# Nanobody loops against a Xanthomonas DUF4189 protein

The target was the DUF4189 domain-containing protein from Xanthomonas campestris.

Target sequence: MGNIQCIPDEPVAGSSESEPTKPLPDGEWIKTWGAIARASDNSVGATSGKPTKKDAEEEALRQCSTGGGINCKVELAYQNQCVSLANSIGGSGSGGIATGGSVREAEERALSKCSGGNKSGCEIVYSKCSLPEFNKF

Starting nanobody, numbered sequentially along the chain: QVQLVESGGALVQPGGSLRLSCAASGFTFEIYAVRWYRQAPGKEREWVAGMAIPSGRTSYEDSVKGRFTISRDDARNTVYLQMNSLKPEDTAVYYCNVFQSSNYWGQGTQVTVSS

Backbone model:
Amino acid sequence: MGNIQCIPDEPVAGSSESEPTKPLPDGEWIKTWGAIARASDNSVGATSGKPTKKDAEEEALRQCSTGGGINCKVELAYQNQCVSLANSIGGSGSGGIATGGSVREAEERALSKCSGGNKSGCEIVYSKCSLPEFNKF
Amino acid sequence: QVQLVESGGALVQPGGSLRLSCAASGFTFEIYAVRWYRQAPGKEREWVAGMAIPSGRTSYEDSVKGRFTISRDDARNTVYLQMNSLKPEDTAVYYCNVFQSSNYWGQGTQVTVSS
Repeated sequence: MGNIQCIPDEPVAGSSESEPTKPLPDGEWIKTWGAIARASDNSVGATSGKPTKKDAEEEALRQCSTGGGINCKVELAYQNQCVSLANSIGGSGSGGIATGGSVREAEERALSKCSGGNKSGCEIVYSKCSLPEFNKF
Repeated sequence: QVQLVESGGALVQPGGSLRLSCAASGFTFEIYAVRWYRQAPGKEREWVAGMAIPSGRTSYEDSVKGRFTISRDDARNTVYLQMNSLKPEDTAVYYCNVFQSSNYWGQGTQVTVSS
């Protein structure tokens, strides 16, 4: 029968001080994926927090096509970062999609890529991050 | 089936306030953004305010900044537009818009500001 110090955390060890001995994982970090899909009519599908790149891409495509998008294609897949989508307010300019290390950075970059056309600027219409998540055992 | 139902439009005097509501239902995926637009007689529909989801970032057309506030209640799937210090120029039909892969529109609610 083993001694106390080879096995998972005990309640007394975790409550009042540093864990005493060898740390045992009580979970793991799982990378998550996001994706953006776009159709030829500029319909968009966007998702994040998916366990695999394939899951993210398939969901983005599904959302794009469910919204009526024709010929939906994955425009990007991302992990460990944030994405933002900017649209032209007046509809006559081009939109912007960008990633960044933070929502703020992604939004600034997306706006800088966006053209508002003749009448209006751009608006942020989607921002989200796909960061690692801790899964407890 | 997606549905957006606006309410709260009324006749008010200049300087008054109104709160518009937009109840959203039938969406099977996360909503990406919500907006309010308005259309005055003989004019094109114009954007008034927007909120990106989930960040909560808001933006406003210059003529309404400081007077109008977009907000939402996630538990009730409802978007609001609080309109203060109303002017005759704010008279229009106000439309709720939801962006989720494409644009969805409500039928509109009439706001009239007149002395």

Nothing was tested at the bench, so every structure and every effect on binding here is a computed prediction.

## Tyr32 and the CDR2 loop

The first mutant changed the binder's Tyr32 to Leu. This CDR1 tyrosine lay against target Val44, Gly45, Ala46 and Tyr126, and hydrogen-bonded to Gln63 and the backbone of Ala46. The replacement rendered the nanobody far less potent in predicted binding than the starting design, which remained the incumbent, the best design so far. The mutant had no reliable bound arrangement, suggesting that in these surroundings leucine could not make up for the lost ring and hydrogen bonds.

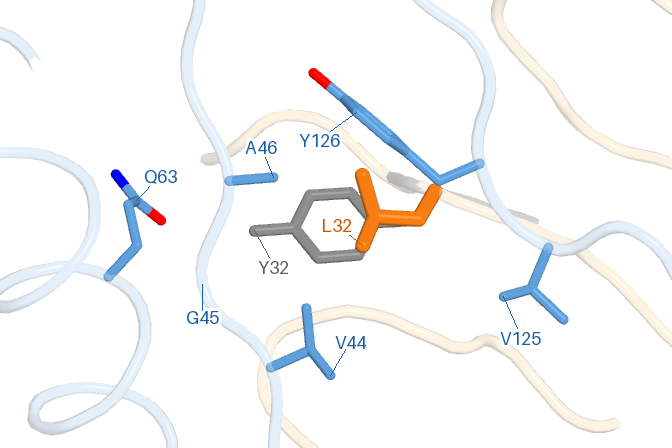
Tyr32 to Leu, with the old side chain in gray, the new one in orange, and target residues including Val44, Ala46, Gln63 and Tyr126 in blue. The close-ups each come from a single predicted structure, whose polar contacts are dashed; a bond that most other predictions lack is treated as absent in the text.

Ile53 to Val shortened a CDR2 side chain that had no consistent contact with the target. Predicted binding deteriorated versus the incumbent. The mutant's position on the target was uncertain, and the contacts did not explain the loss.

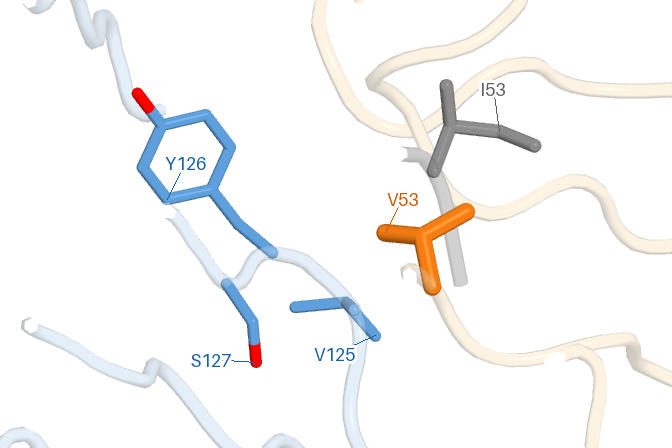
Ile53 to Val, with target Val125, Tyr126 and Ser127.

Ser55 to Tyr put a ring where a CDR2 serine had only grazed target Glu107 and Ser127. Compared with the incumbent, its modelled binding was judged worse. No dependable complex emerged, perhaps because the larger side chain was hard to accommodate.

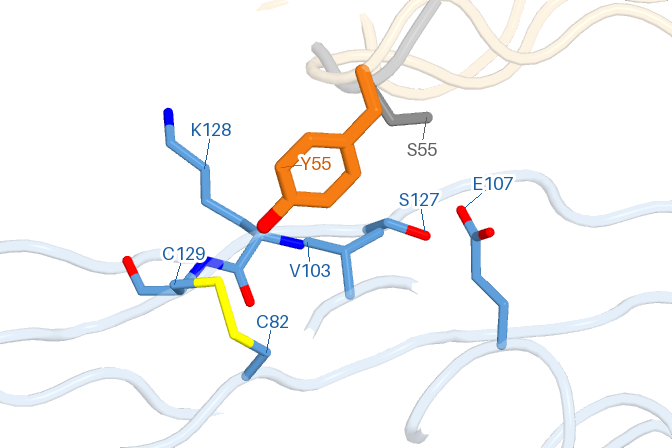
Ser55 to Tyr, overlaid on the incumbent's pose, with target residues including Val103, Glu107, Ser127 and Lys128.

Ser55 to Ile offered a branched, nonpolar side chain at the same lightly contacting spot. Introducing it brought a steep decline in expected binding. The nanobody could not be placed with confidence, and either added bulk or the missing hydroxyl could have been responsible.

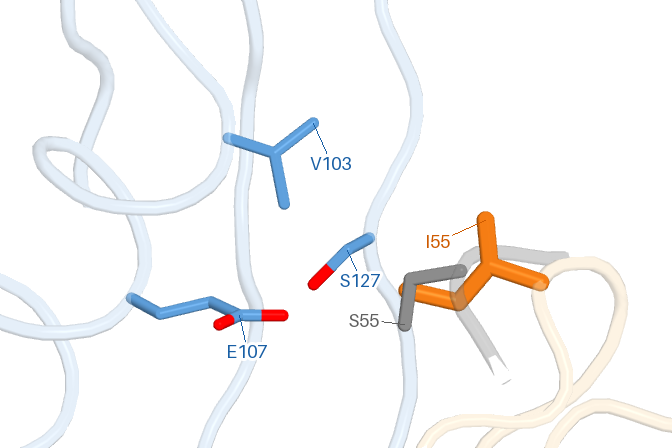
Ser55 to Ile, with target Val103, Glu107 and Ser127.

## Small residues and rings across the CDRs

In CDR3, Ser101 to Leu altered a residue whose backbone hydrogen-bonded to the backbone of target Val44. It made the nanobody a much weaker predicted binder than the incumbent, with no well-defined pose. Leucine can form the same backbone bond, so the trouble may have been fitting its side chain where the two chains ran so close.

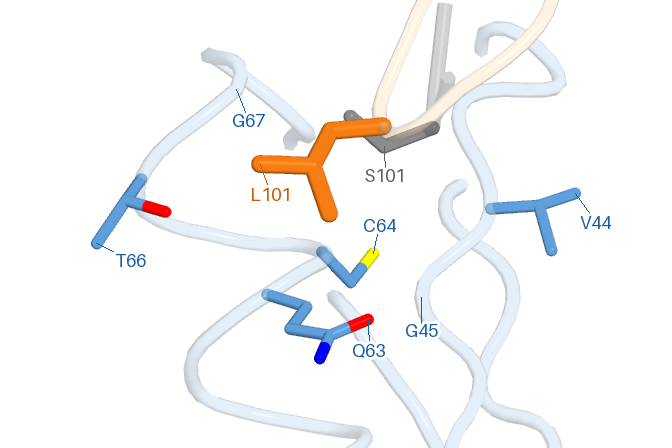
Ser101 to Leu, with target residues including Val44, Gln63, Cys64 and Gly67.

Ser55 to Gln lengthened the side chain that brushed target Glu107 and Ser127 while keeping it polar. Computed binding deteriorated sharply versus the incumbent, and the bound geometry was unresolved. Polarity alone was apparently no substitute for serine's compact shape.

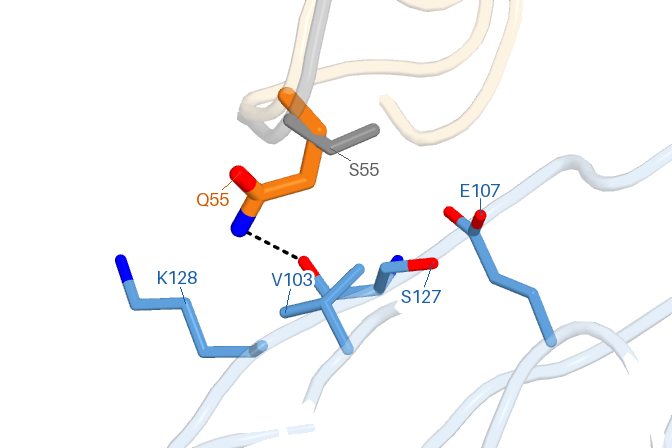
Ser55 to Gln, with target Val103, Glu107, Ser127 and Lys128.

Phe29 to Tyr added a hydroxyl to a CDR1 ring that rested on Gln63 and Thr66 in a target helix. Set against the incumbent, its predicted binding was judged far worse. There was no trustworthy structure to inspect, but a hydroxyl can be costly if it is buried without room or a hydrogen-bond partner.

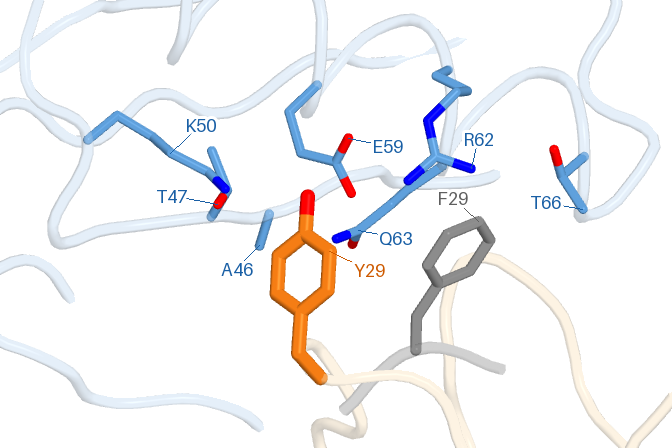
Phe29 to Tyr, overlaid on the incumbent's pose, with target residues including Glu59, Arg62, Gln63 and Thr66.

Gly50 to Arg placed a positive charge at a CDR2 position that had made only glancing contact with target Glu123. What followed was a large drop in modelled binding and no convincing complex. The binder's Arg35 and Trp47 already engaged that glutamate in the incumbent, so another long side chain may have had nowhere to go.

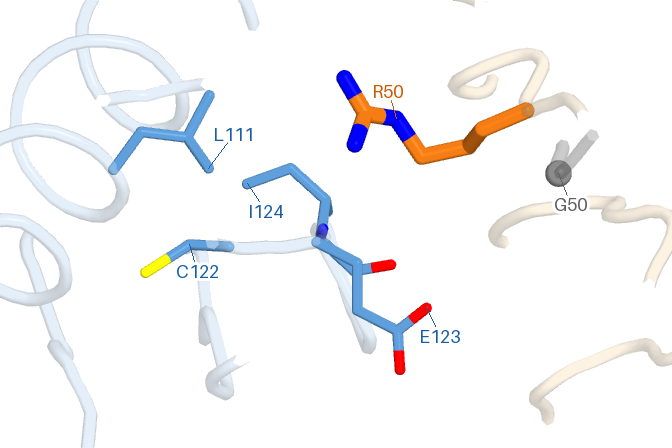
Gly50 to Arg, with target Leu111, Cys122, Glu123 and Ile124.

Gly50 to His put a shorter, mostly neutral side chain at the same spot beside target Glu123. It left the nanobody far less potent in predicted binding, again without a settled pose. Together, the two replacements suggested that this position needed glycine's small size or backbone freedom.

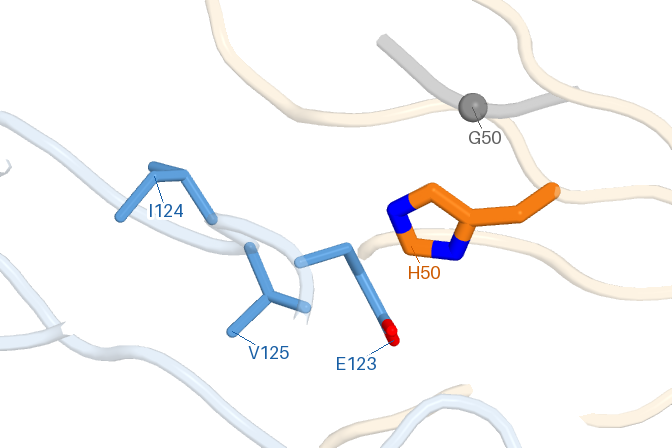
Gly50 to His, with target Glu123, Ile124 and Val125.

Tyr32 to Ile removed the ring that covered target Val44 through Ala46 and Tyr126, along with its hydroxyl. Expected binding fell far below the incumbent's, and the mutant could not be reliably positioned. Isoleucine branches close to the backbone and may have fitted this surface poorly.

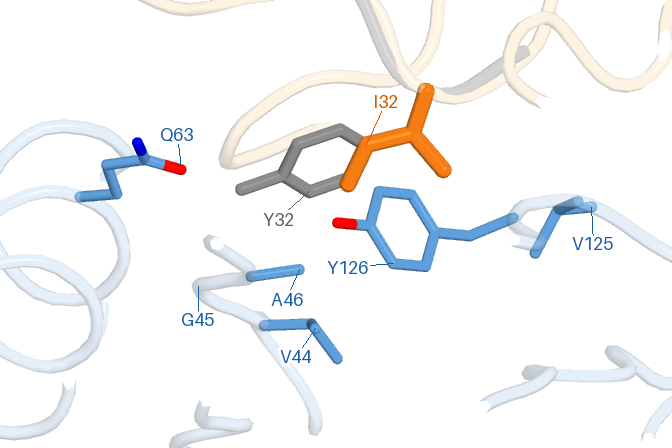
Tyr32 to Ile, overlaid on the incumbent's pose, with target residues including Val44, Ala46, Gln63 and Tyr126.

## Along the target strand from Ile124 to Tyr126

Phe99 to Leu trimmed a CDR3 side chain that leaned on target Val44 and Val125. Weighed against the incumbent, its predicted binding was judged better, and the replacement was carried forward. Leu99 kept only the Val125 contact, while the binder's Ser101 gained a hydrogen bond to the backbone of target Gly67. The smaller hydrophobic residue probably let CDR3 settle more favorably.

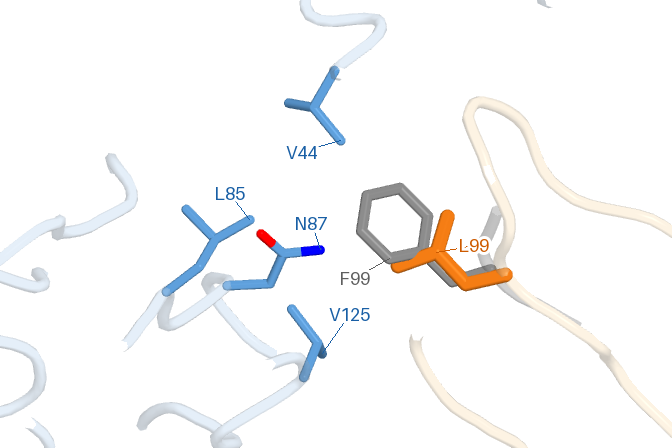
Phe99 to Leu, with target Val44, Leu85, Asn87 and Val125.

Arg57 to Tyr replaced a CDR2 residue that lay along target Glu107 and Ile124 and formed a salt bridge with the glutamate. Introducing it gave an improvement in computed binding, and this mutant became the incumbent. Tyr57 touched both residues without the salt bridge, and the binder's Ser55 now hydrogen-bonded to Glu107. A rigid ring may have supplied the packing at less cost than a flexible arginine, leaving serine to partner the acid.

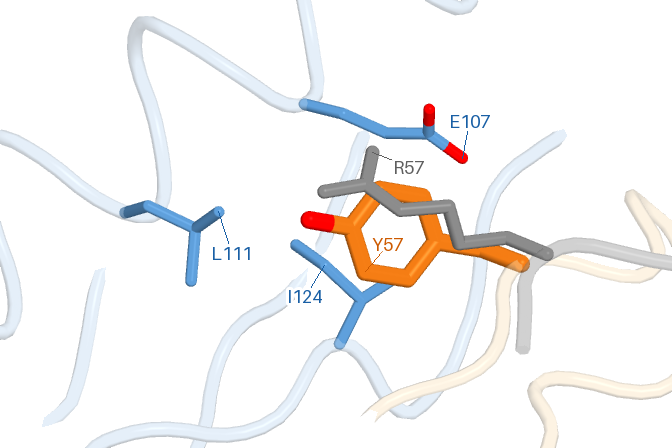
Arg57 to Tyr, with target Glu107, Leu111 and Ile124.

Tyr32 to Phe took just the hydroxyl from the residue that bonded to target Gln63 and the Ala46 backbone. This rendered the nanobody a weaker predicted binder, and the incumbent stayed. The ring kept its packing partners, but both hydrogen bonds vanished. In CDR3, Ser101 also lost its bonds to the target backbone at Gln63 and Gly67, and Ser102 lost its bond to Gly67. With a ring at position 32, the hydroxyl seemed to support a polar network spanning two loops.

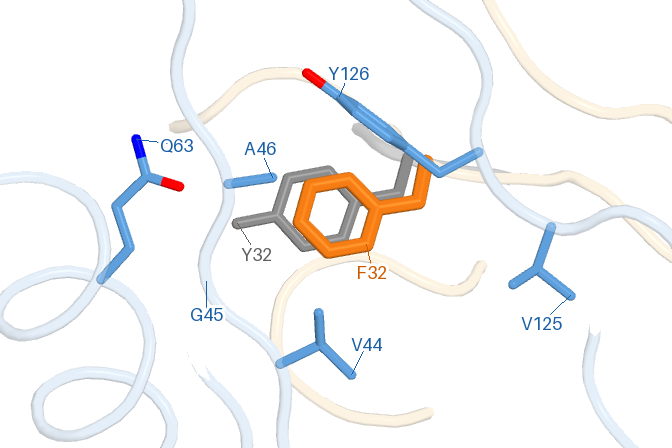
Tyr32 to Phe, with target residues including Val44, Ala46, Gln63 and Tyr126.

## The CDR2 turn and CDR1

Pro54 to Ser exchanged a rigid CDR2 residue, which sat against target Tyr126 and Lys128, for a small polar one. Predicted binding improved over the incumbent, so Ser54 was kept alongside Tyr57 and Leu99. The serine still touched Lys128 and traded the Tyr126 contact for a hydrogen bond to the backbone of target Ser127. That bond plausibly outweighed the lost packing.

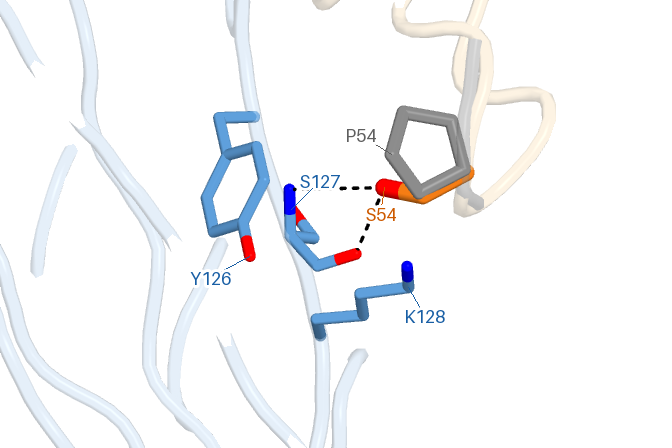
Pro54 to Ser, with target Tyr126, Ser127 and Lys128.

Ser55 to His changed the neighboring serine, by now hydrogen-bonded to target Glu107. Against the new incumbent, its modelled binding was judged far worse. Histidine reached target Val103 and Ser127 but lacked the bond to Glu107. As with the other replacements here, a larger side chain seemed a poor trade for a small hydroxyl-bearing one.

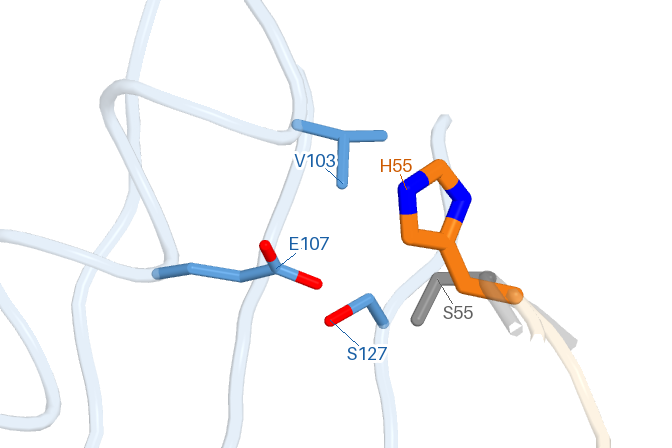
Ser55 to His, with target Val103, Glu107 and Ser127.

Tyr32 to Gly deleted the whole side chain that met target Val44 through Ala46, Gln63 and Tyr126. With it came a severe decline in expected binding, and no credible bound structure. Glycine presumably left this patch uncovered and may also have loosened CDR1.

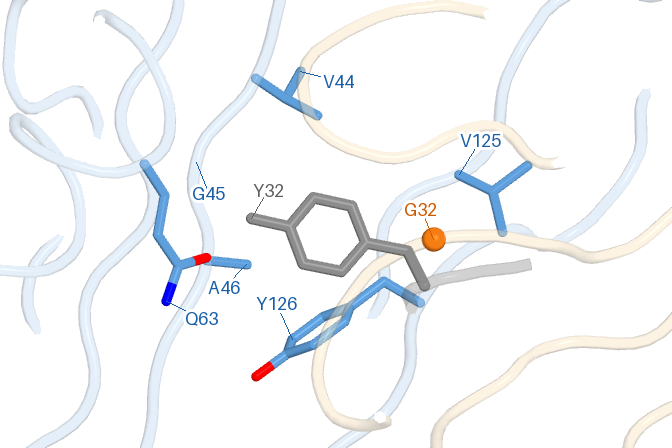
Tyr32 to Gly, overlaid on the incumbent's pose, with target residues including Val44, Ala46, Gln63 and Tyr126.

Tyr32 to Leu was then made in the current incumbent, where the tyrosine still had its original packing and both hydrogen bonds. It left the nanobody about equally potent in predicted binding, and the incumbent was retained. Leu32 touched target Val44 and Tyr126 without either bond. Elsewhere, binder Ser54 shifted its packing from target Lys128 to Tyr126, binder Ser101 gained contact with target Cys64, and binder Glu30 lost its salt bridge to Lys128. Since the same replacement had been very damaging at the start, the three retained changes together may have made the interface more adaptable. The contacts did not clearly explain why leucine was tolerated here when phenylalanine had not been in the previous incumbent.

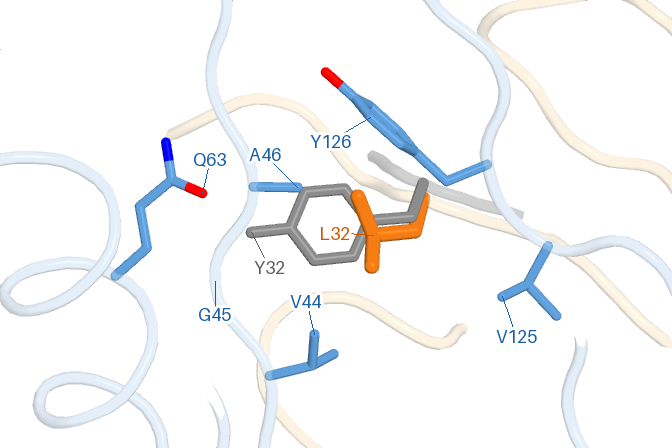
Tyr32 to Leu, with target Val44, Gly45, Ala46, Gln63, Val125 and Tyr126.

## The interface as a whole

The best design combined Pro54 to Ser, Arg57 to Tyr and Phe99 to Leu. It had a confidently modelled interface and was predicted to bind far better than the starting nanobody.

Final sequence: QVQLVESGGALVQPGGSLRLSCAASGFTFEIYAVRWYRQAPGKEREWVAGMAISSGYTSYEDSVKGRFTISRDDARNTVYLQMNSLKPEDTAVYYCNVLQSSNYWGQGTQVTVSS

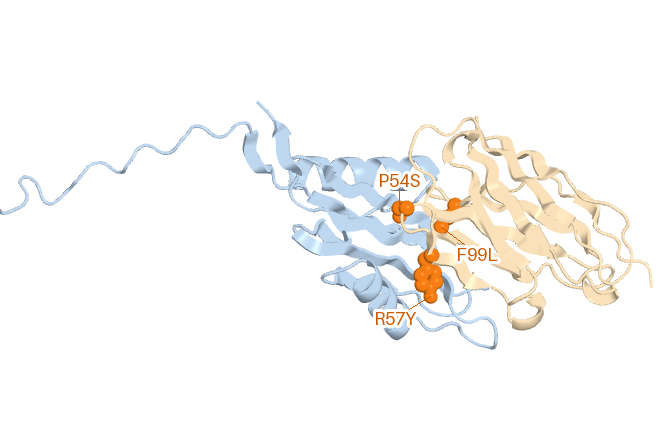
The final complex, with the target in pale blue, the binder in pale orange, and the changed side chains Ser54, Tyr57 and Leu99 as orange spheres.

The predictions favored a binder that covered the target strand from Glu123 to Lys128, with nonpolar packing in the middle and polar partners at the ends. The binder's Ala33, Ala52, Tyr57 and Leu99 covered target Ile124 and Val125. Binder Arg35 and Trp47 held Glu123 at one end, and binder Glu30 paired with Lys128 at the other, although these three and the alanines were never varied. Leucine was preferred to phenylalanine at 99, and tyrosine to arginine at 57, even at the price of a salt bridge.

On the target's adjoining strand and helix, the predictions favored phenylalanine at binder position 29 and tyrosine at 32, with leucine a match at 32 only in the improved design. They also favored small hydrogen-bonding residues, with Ser54 and Ser101 reaching the target backbone and Ser55 reaching Glu107. They argued against added bulk at binder positions 50, 55 and 101, a hydroxyl on the ring at 29, valine at 53, and glycine, isoleucine or phenylalanine at 32.